Interviewer: The starting design is a nanobody against the large ribosomal subunit protein eL30.

Target sequence: MAVKKQKKSTENINARLAMVMKSGKYCLGYKQTLKTLRAGKAKLVIIANNTPPLRKSEIEYYAMLAKTGVHHYNGNNIELGTACGKLFRVCTLSITDAGDSDIIRSMPSENA

Starting nanobody: QVQLVESGGGLVQAGGSLRLSCAASGSDISGYSVGWYRQAPGKQRELVAAIFSEGPIFYGDFVKGRFTISRGNAKNTVYLQMNSLSVEDTAVYYCAASRGEDSDDYEEYWGQGTQVTVSS

Folding the sequences together gives this model.
């Protein structure tokens, strides 16, 4: 059933993100995300829904070149930042090692 | 350098209220995002509430409208009003302040924590 379940979907990804923060490796923010994409270390990129269009397109382009999955987070950069347990906004992030999380396997994404 | 000192913790019965205070010194924290975290024994530290430097406020889902974060009239103090407390709220509560964006370019400061114990 393809029901629109925004809050449940956000809660599911937030739990998986929390597991990455506990047991995995990641980089938060635009600069570090680009760096991991250029180095071929990014396994999944997540983009907040209020990321400026030019920045979003740039990340999508590098992710396409790197064949790295991109997930469009159903929340803004405050919500994404706080989902990662941070007091700063996060517009983009990369996961380089999911650790014990199934986030890479379980999330809808492009390019992967 | 910013120094943060929490106060207002203690023992309270379920259904009761406490107001936590986070007093800052060393720098004016009005330009910082400030948050309250809590950590119960054997559990991970979790974000309870935050007030961002630009104004937006965040509450963790478990707060359910019971807590209110605010900046004090003096600009170097942040409060957490906690109402309708339950045993599950028992934890050490930490104040944290942050400035900057992304993991490369931010400052983060932590208080030593204040114990909140809710008895049934």

How does it sit, numbering each chain sequentially rather than by an antibody scheme?

Designer: Every structure and binding effect here is computed, not measured. Binder Phe52, in CDR2, lies against a largely hydrophobic patch of target Ile78, Thr82, Leu87 and Phe88. Binder Ser33, Tyr37 and Ser98 also meet that leucine, and binder Glu54 forms a salt bridge with target Arg89. CDR3 reaches target Leu28, Gly29 and Gln32. This design is the initial running best.

Interviewer: Does the Ser33Ile and Ser103Arg mutant retain, exceed or fall short of its binding?

Designer: It is predicted to fall short. Binder Ser33, in CDR1, touches target Leu87, and binder Ser103, in CDR3, hydrogen-bonds to the backbone of target Leu28. The mutant cannot be placed reliably, so its contacts are unknown, and neither substitution takes the blame alone.

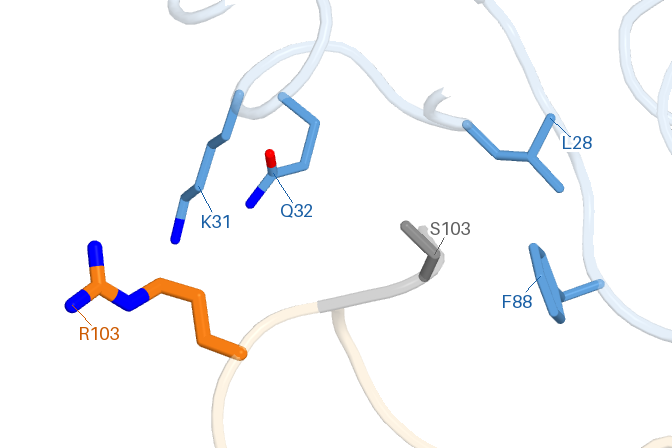
Ser103Arg overlaid on the earlier pose, with the old side chain gray, the new one orange, and target Leu28, Lys31, Gln32 and Phe88 blue. Here and below, any dashes link polar atoms that lie close in one sampled model; the discussion ignores those that don't recur across predictions.

Interviewer: Does Asp102Leu with Ser103Ile give better affinity?

Designer: No, poorer predicted affinity. The original CDR3 residues meet target Gly29 and Leu28, and the mutant has no dependable fit. This stretch may be a poor place for greasy side chains.

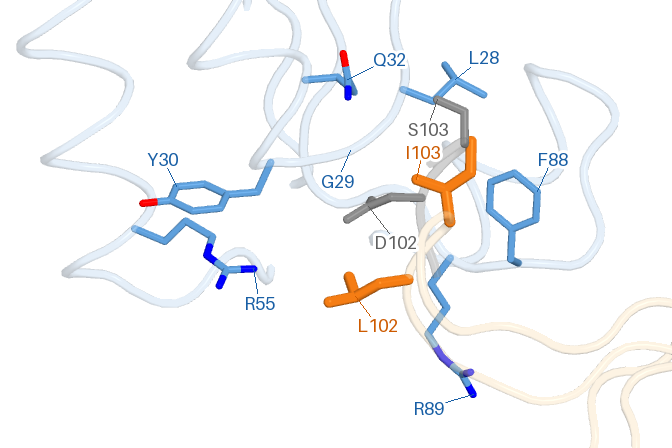
Asp102Leu and Ser103Ile near target Leu28, Gly29 and Phe88.

Interviewer: Is binding lost with Pro56Met and Tyr106Trp?

Designer: Yes, predicted binding declines. Binder Pro56, in CDR2, rests on target Ile78, and binder Tyr106, in CDR3, on target Phe88. Both replacements are bulkier, and proline's rigidity goes, but where they settle is uncertain.

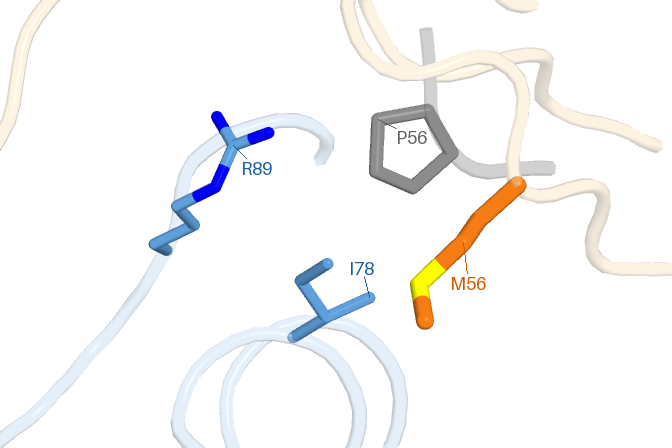
Pro56Met near target Ile78 and Arg89.

Interviewer: How does Ala96Phe compare with the running best?

Designer: Its computed binding falls short. This alanine, at the base of CDR3, only grazes target Leu87. There may be no room for a ring, though no trustworthy complex emerges to show that.

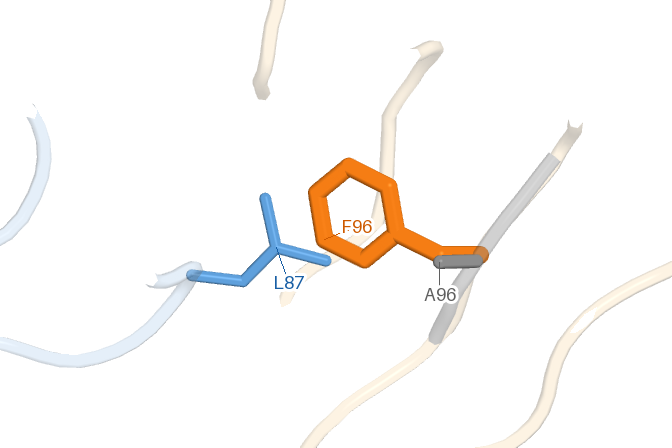
Ala96Phe overlaid on the earlier pose, beside target Leu87.

Interviewer: Does Ser103Lys improve affinity?

Designer: No, predicted affinity drops. A long, charged side chain replaces the serine that bonds to target Leu28. With the mutant's placement unresolved, the cause is unclear.

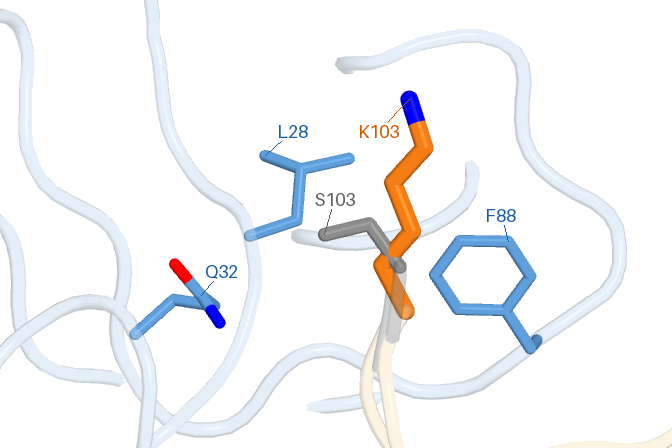
Ser103Lys near target Leu28, Gln32 and Phe88.

Interviewer: Is binding lost with Gly100Thr?

Designer: Yes, modelled binding declines, and the docking is uncertain. This CDR3 glycine hardly reaches target Phe88, so threonine may act by restricting the loop's shape.

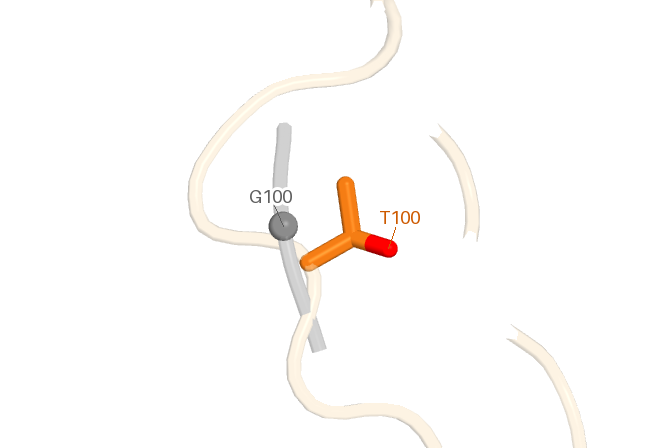
Gly100Thr, with no target residue close enough to draw.

Interviewer: Does Phe58Ser with Ser103Thr match, exceed or trail the running best?

Designer: It trails in predicted binding, with no clear bound arrangement. CDR2 loses the ring that covers target Thr82, while the binder residue beside target Leu28 keeps a hydroxyl but gains a branch. Either could matter.

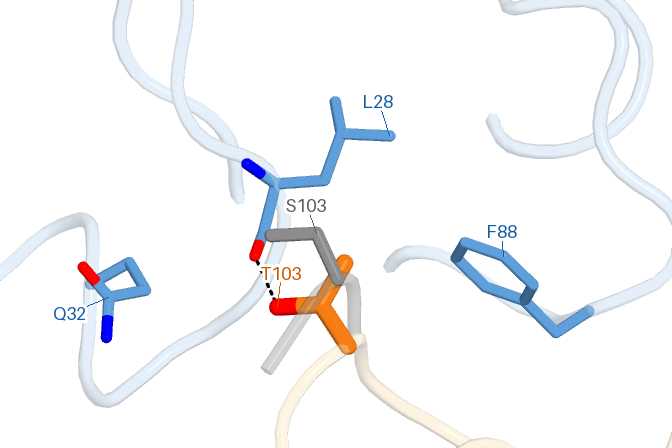
Ser103Thr near target Leu28, Gln32 and Phe88.

Interviewer: Does Phe58Leu give better affinity?

Designer: No, poorer computed affinity. Leucine is still hydrophobic, so greasiness alone seems not to replace the ring against target Thr82. Its own contacts cannot be assigned.

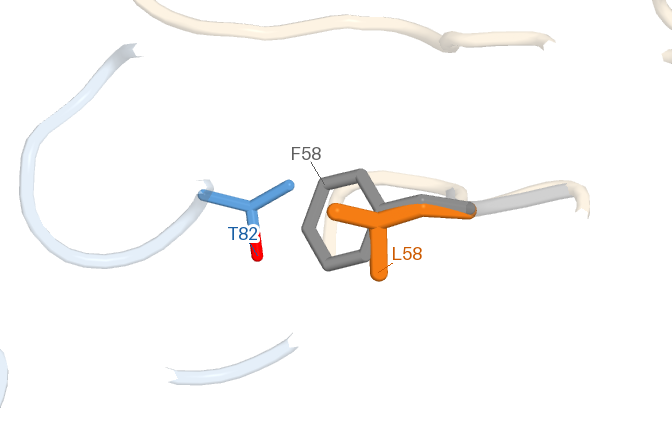
Phe58Leu overlaid on the earlier pose, beside target Thr82.

Interviewer: Is binding lost with Asp102Val?

Designer: Yes, it is expected to decline. The aspartate lies against target Gly29, where the lack of a side chain may favor a polar neighbor. That is inference, since the mutant's orientation is doubtful.

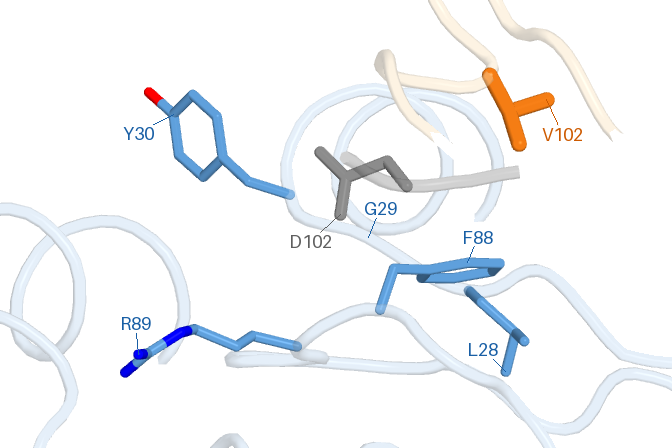
Asp102Val overlaid on the earlier pose, near target Leu28, Gly29 and Tyr30.

Interviewer: Where does Phe58Val stand against the running best?

Designer: Below it in predicted binding, and without a reliable fit. Short, branched valine may cover target Thr82 less well than phenylalanine.

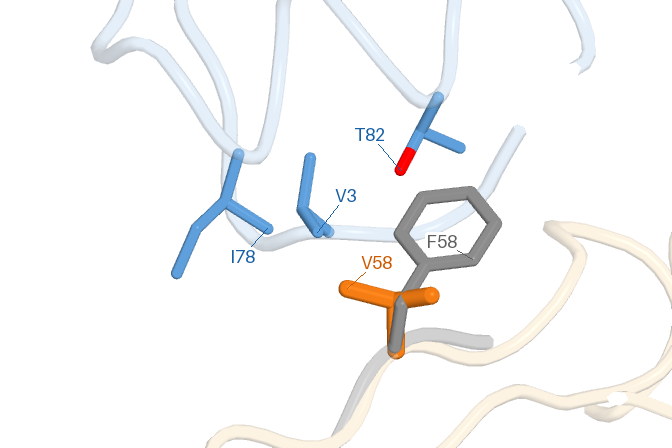
Phe58Val near target Val3, Ile78 and Thr82.

Interviewer: Does Tyr106Trp alone improve affinity?

Designer: No, modelled affinity is poorer even with binder Pro56 intact. Tryptophan enlarges the ring that meets target Phe88 and removes its hydroxyl. The complex is too uncertain to say which matters.

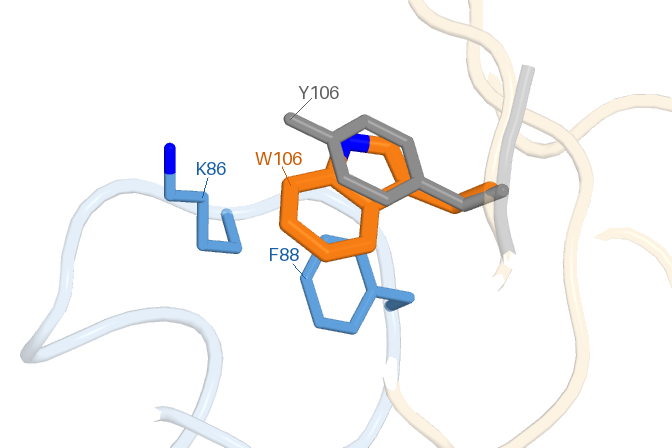
Tyr106Trp near target Lys86 and Phe88.

Interviewer: Is binding lost with Asp102Ile?

Designer: Yes, predicted binding declines, and the new contacts are undetermined. Together with valine, and leucine in its double mutant, this suggests that aliphatic side chains suit the spot by target Gly29 less than aspartate does.

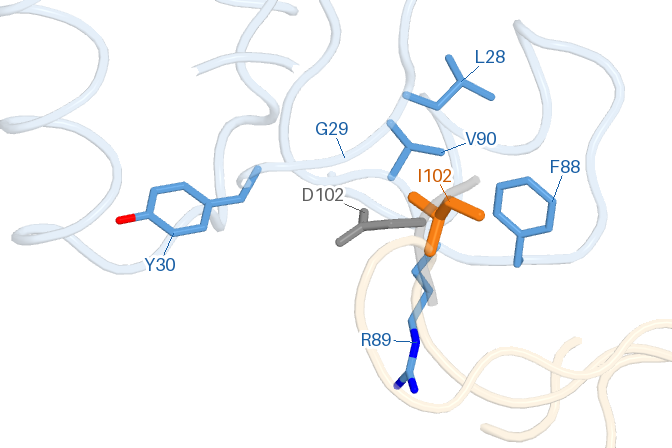
Asp102Ile near target Gly29, Tyr30, Phe88 and Arg89.

Interviewer: Does Ser33Asn retain, exceed or fall short of the running best's binding?

Designer: It is predicted to exceed it by far. Serine only leans on target Leu87, whereas asparagine also hydrogen-bonds to its backbone. The longer amide probably anchors this target loop.

Elsewhere, binder Tyr106 gains a hydrogen bond to target Lys86, binder Asp102 reaches target Gln32, and binder Phe52 trades target Thr82 for Arg89. Binder Tyr37 loses its bond to the backbone of target Gly85, and binder Gln44 leaves target Lys22. This mutant becomes the running best.

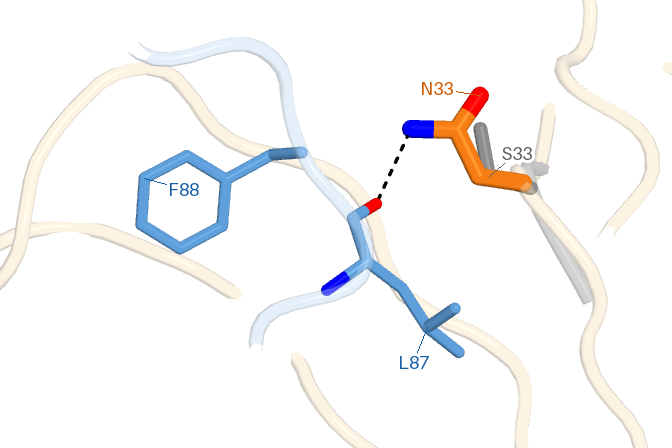
Ser33Asn beside target Leu87 and Phe88.

Interviewer: Does Ser103Arg give that design better affinity?

Designer: No, about equal predicted affinity, so it is not kept. Serine touches and hydrogen-bonds to target Leu28, while arginine finds no lasting partner. Other contacts shift both ways, and the restored bond from binder Tyr37 to target Gly85 may help compensate. In this background the serine appears dispensable.

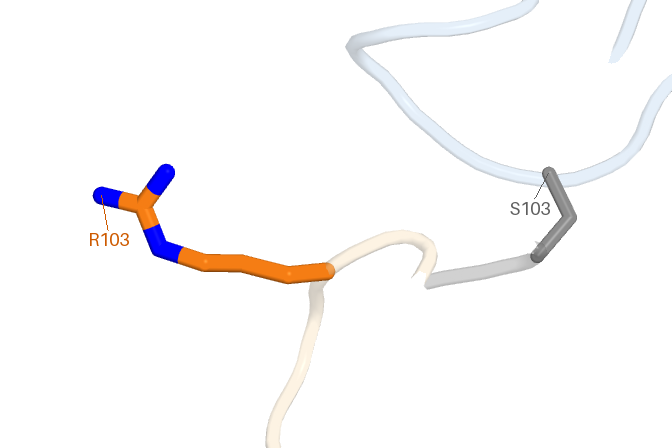
Ser103Arg, with the old binder overlaid on the new pose and no target residue close enough to draw.

Interviewer: Is binding lost with Ser98Val?

Designer: No, predicted binding is gained. This CDR3 serine touches target Leu87, and valine reaches target Phe88 as well, plausibly because a compact nonpolar group suits that pair. The framework also picks up contacts with target Gly85 and Lys22, although CDR3 gives up some with target Leu28, Gln32 and Lys86. Val98 joins Asn33 in the running best.

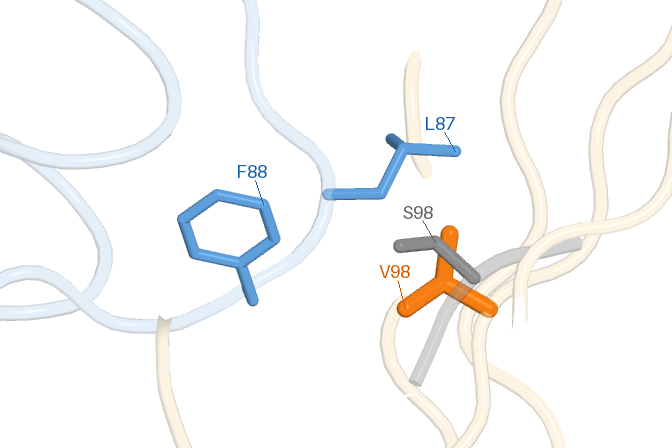
Ser98Val beside target Leu87 and Phe88.

Interviewer: Does Phe58Asn with Glu101Tyr match, exceed or trail the running best?

Designer: It exceeds it in computed binding, and both substitutions carry forward. Asparagine keeps phenylalanine's contact with target Thr82. In CDR3, glutamate only brushes target Arg89, whereas tyrosine lies against it and their backbones hydrogen-bond. Aromatic rings often pair well with arginine, which could explain the gain, but neither substitution is tested alone.

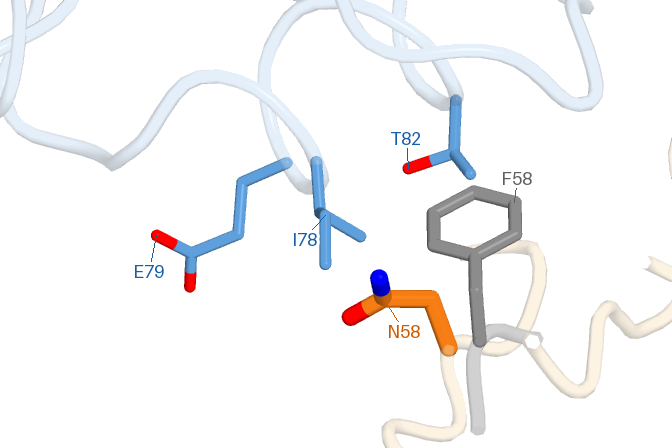
Phe58Asn near target Ile78, Glu79 and Thr82.

Interviewer: Does Gly35Arg with Glu54Leu improve affinity?

Designer: No, predicted affinity is far poorer, and no credible complex forms. Arginine adds bulk and charge where a CDR1 glycine skims target Leu87, and leucine cannot keep the salt bridge to target Arg89. Either or both could be responsible.

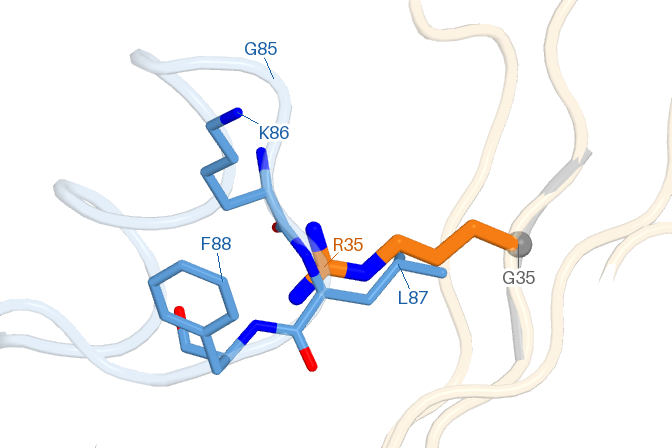
Gly35Arg overlaid on the earlier pose, near target Gly85, Lys86, Leu87 and Phe88.

Interviewer: Is binding lost with Ala50Met and Tyr101Gln?

Designer: Yes, modelled binding declines sharply. In CDR2, methionine presses on target Thr82 and Leu87, which alanine scarcely reaches, but binder Phe52 loses both, perhaps crowded out. Glutamine also gives up tyrosine's close contact and backbone bond with target Arg89. The two effects cannot be separated.

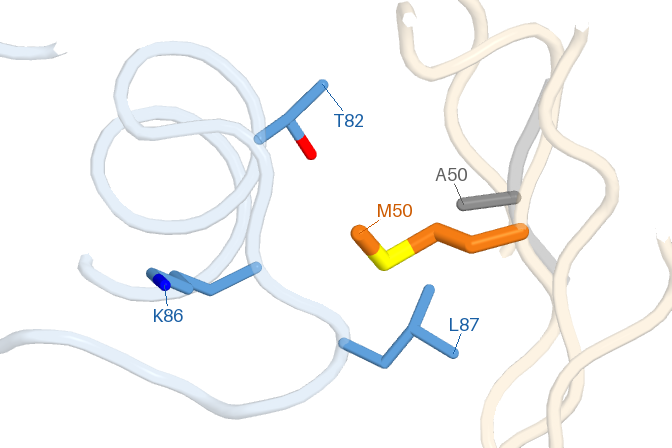
Ala50Met near target Thr82, Lys86 and Leu87.

Interviewer: Does Asp28Ser retain, exceed or fall short of the running best's binding?

Designer: It is predicted to retain it. Neither residue at this CDR1 position holds a steady contact with the target, which fits the result. The running best stays unchanged.

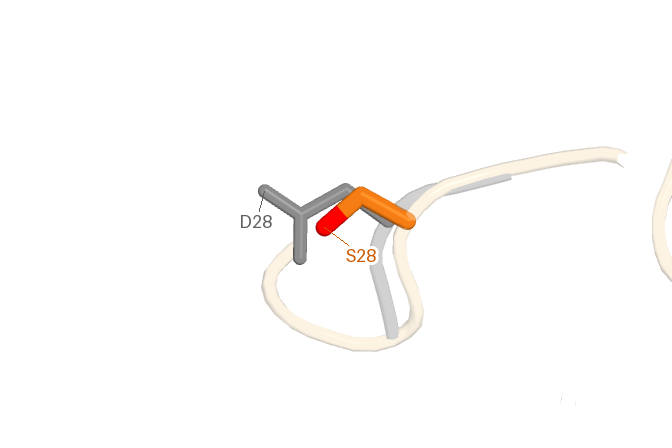
Asp28Ser, with no target residue close enough to draw.

Interviewer: Which design ranks highest overall?

Designer: The one carrying Ser33Asn, Phe58Asn, Ser98Val and Glu101Tyr. Its interface is confidently modelled, and its predicted binding is far better than the starting design's.

Its sequence is: QVQLVESGGGLVQAGGSLRLSCAASGSDISGYNVGWYRQAPGKQRELVAAIFSEGPINYGDFVKGRFTISRGNAKNTVYLQMNSLSVEDTAVYYCAAVRGYDSDDYEEYWGQGTQVTVSS

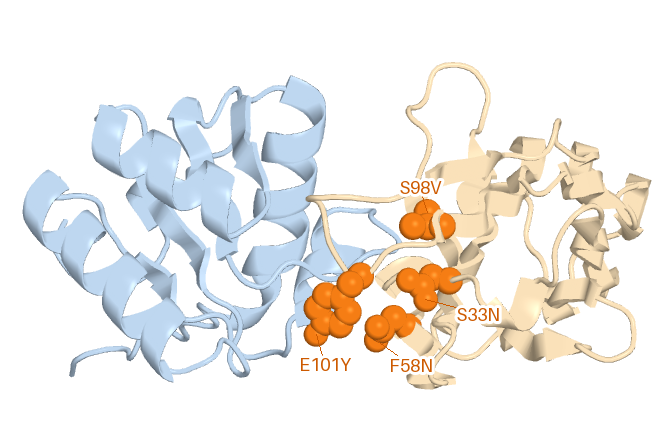
The final complex, with the target pale blue, the binder pale orange and the side chains that differ from the start as orange spheres.

Interviewer: What does this target want from a binder?

Designer: The predictions favor gripping the target loop from Gly85 to Arg89 by both its backbone and its side chains. The clearest preferences are an amide at binder position 33, bonding to the backbone of target Leu87, and a compact hydrophobe at binder position 98, against that leucine. Binder Tyr37 bonds to target Gly85, while the aromatic binder residues Phe52 and Tyr106 cover the hydrophobic patch.

The favored design also meets target Arg89 with an acid at binder position 54 and tyrosine at 101, and target Thr82 with asparagine at binder position 58, though that evidence comes from paired substitutions.

On the binder, the predictions disfavor aliphatic residues at 102, leucine or valine at 58, phenylalanine at 96, threonine at 100, lysine at 103 and tryptophan at 106, all judged in the starting background. More tentatively, they argue for keeping positions 35 and 50 small, since added bulk near target Leu87 may displace contacts that are already there.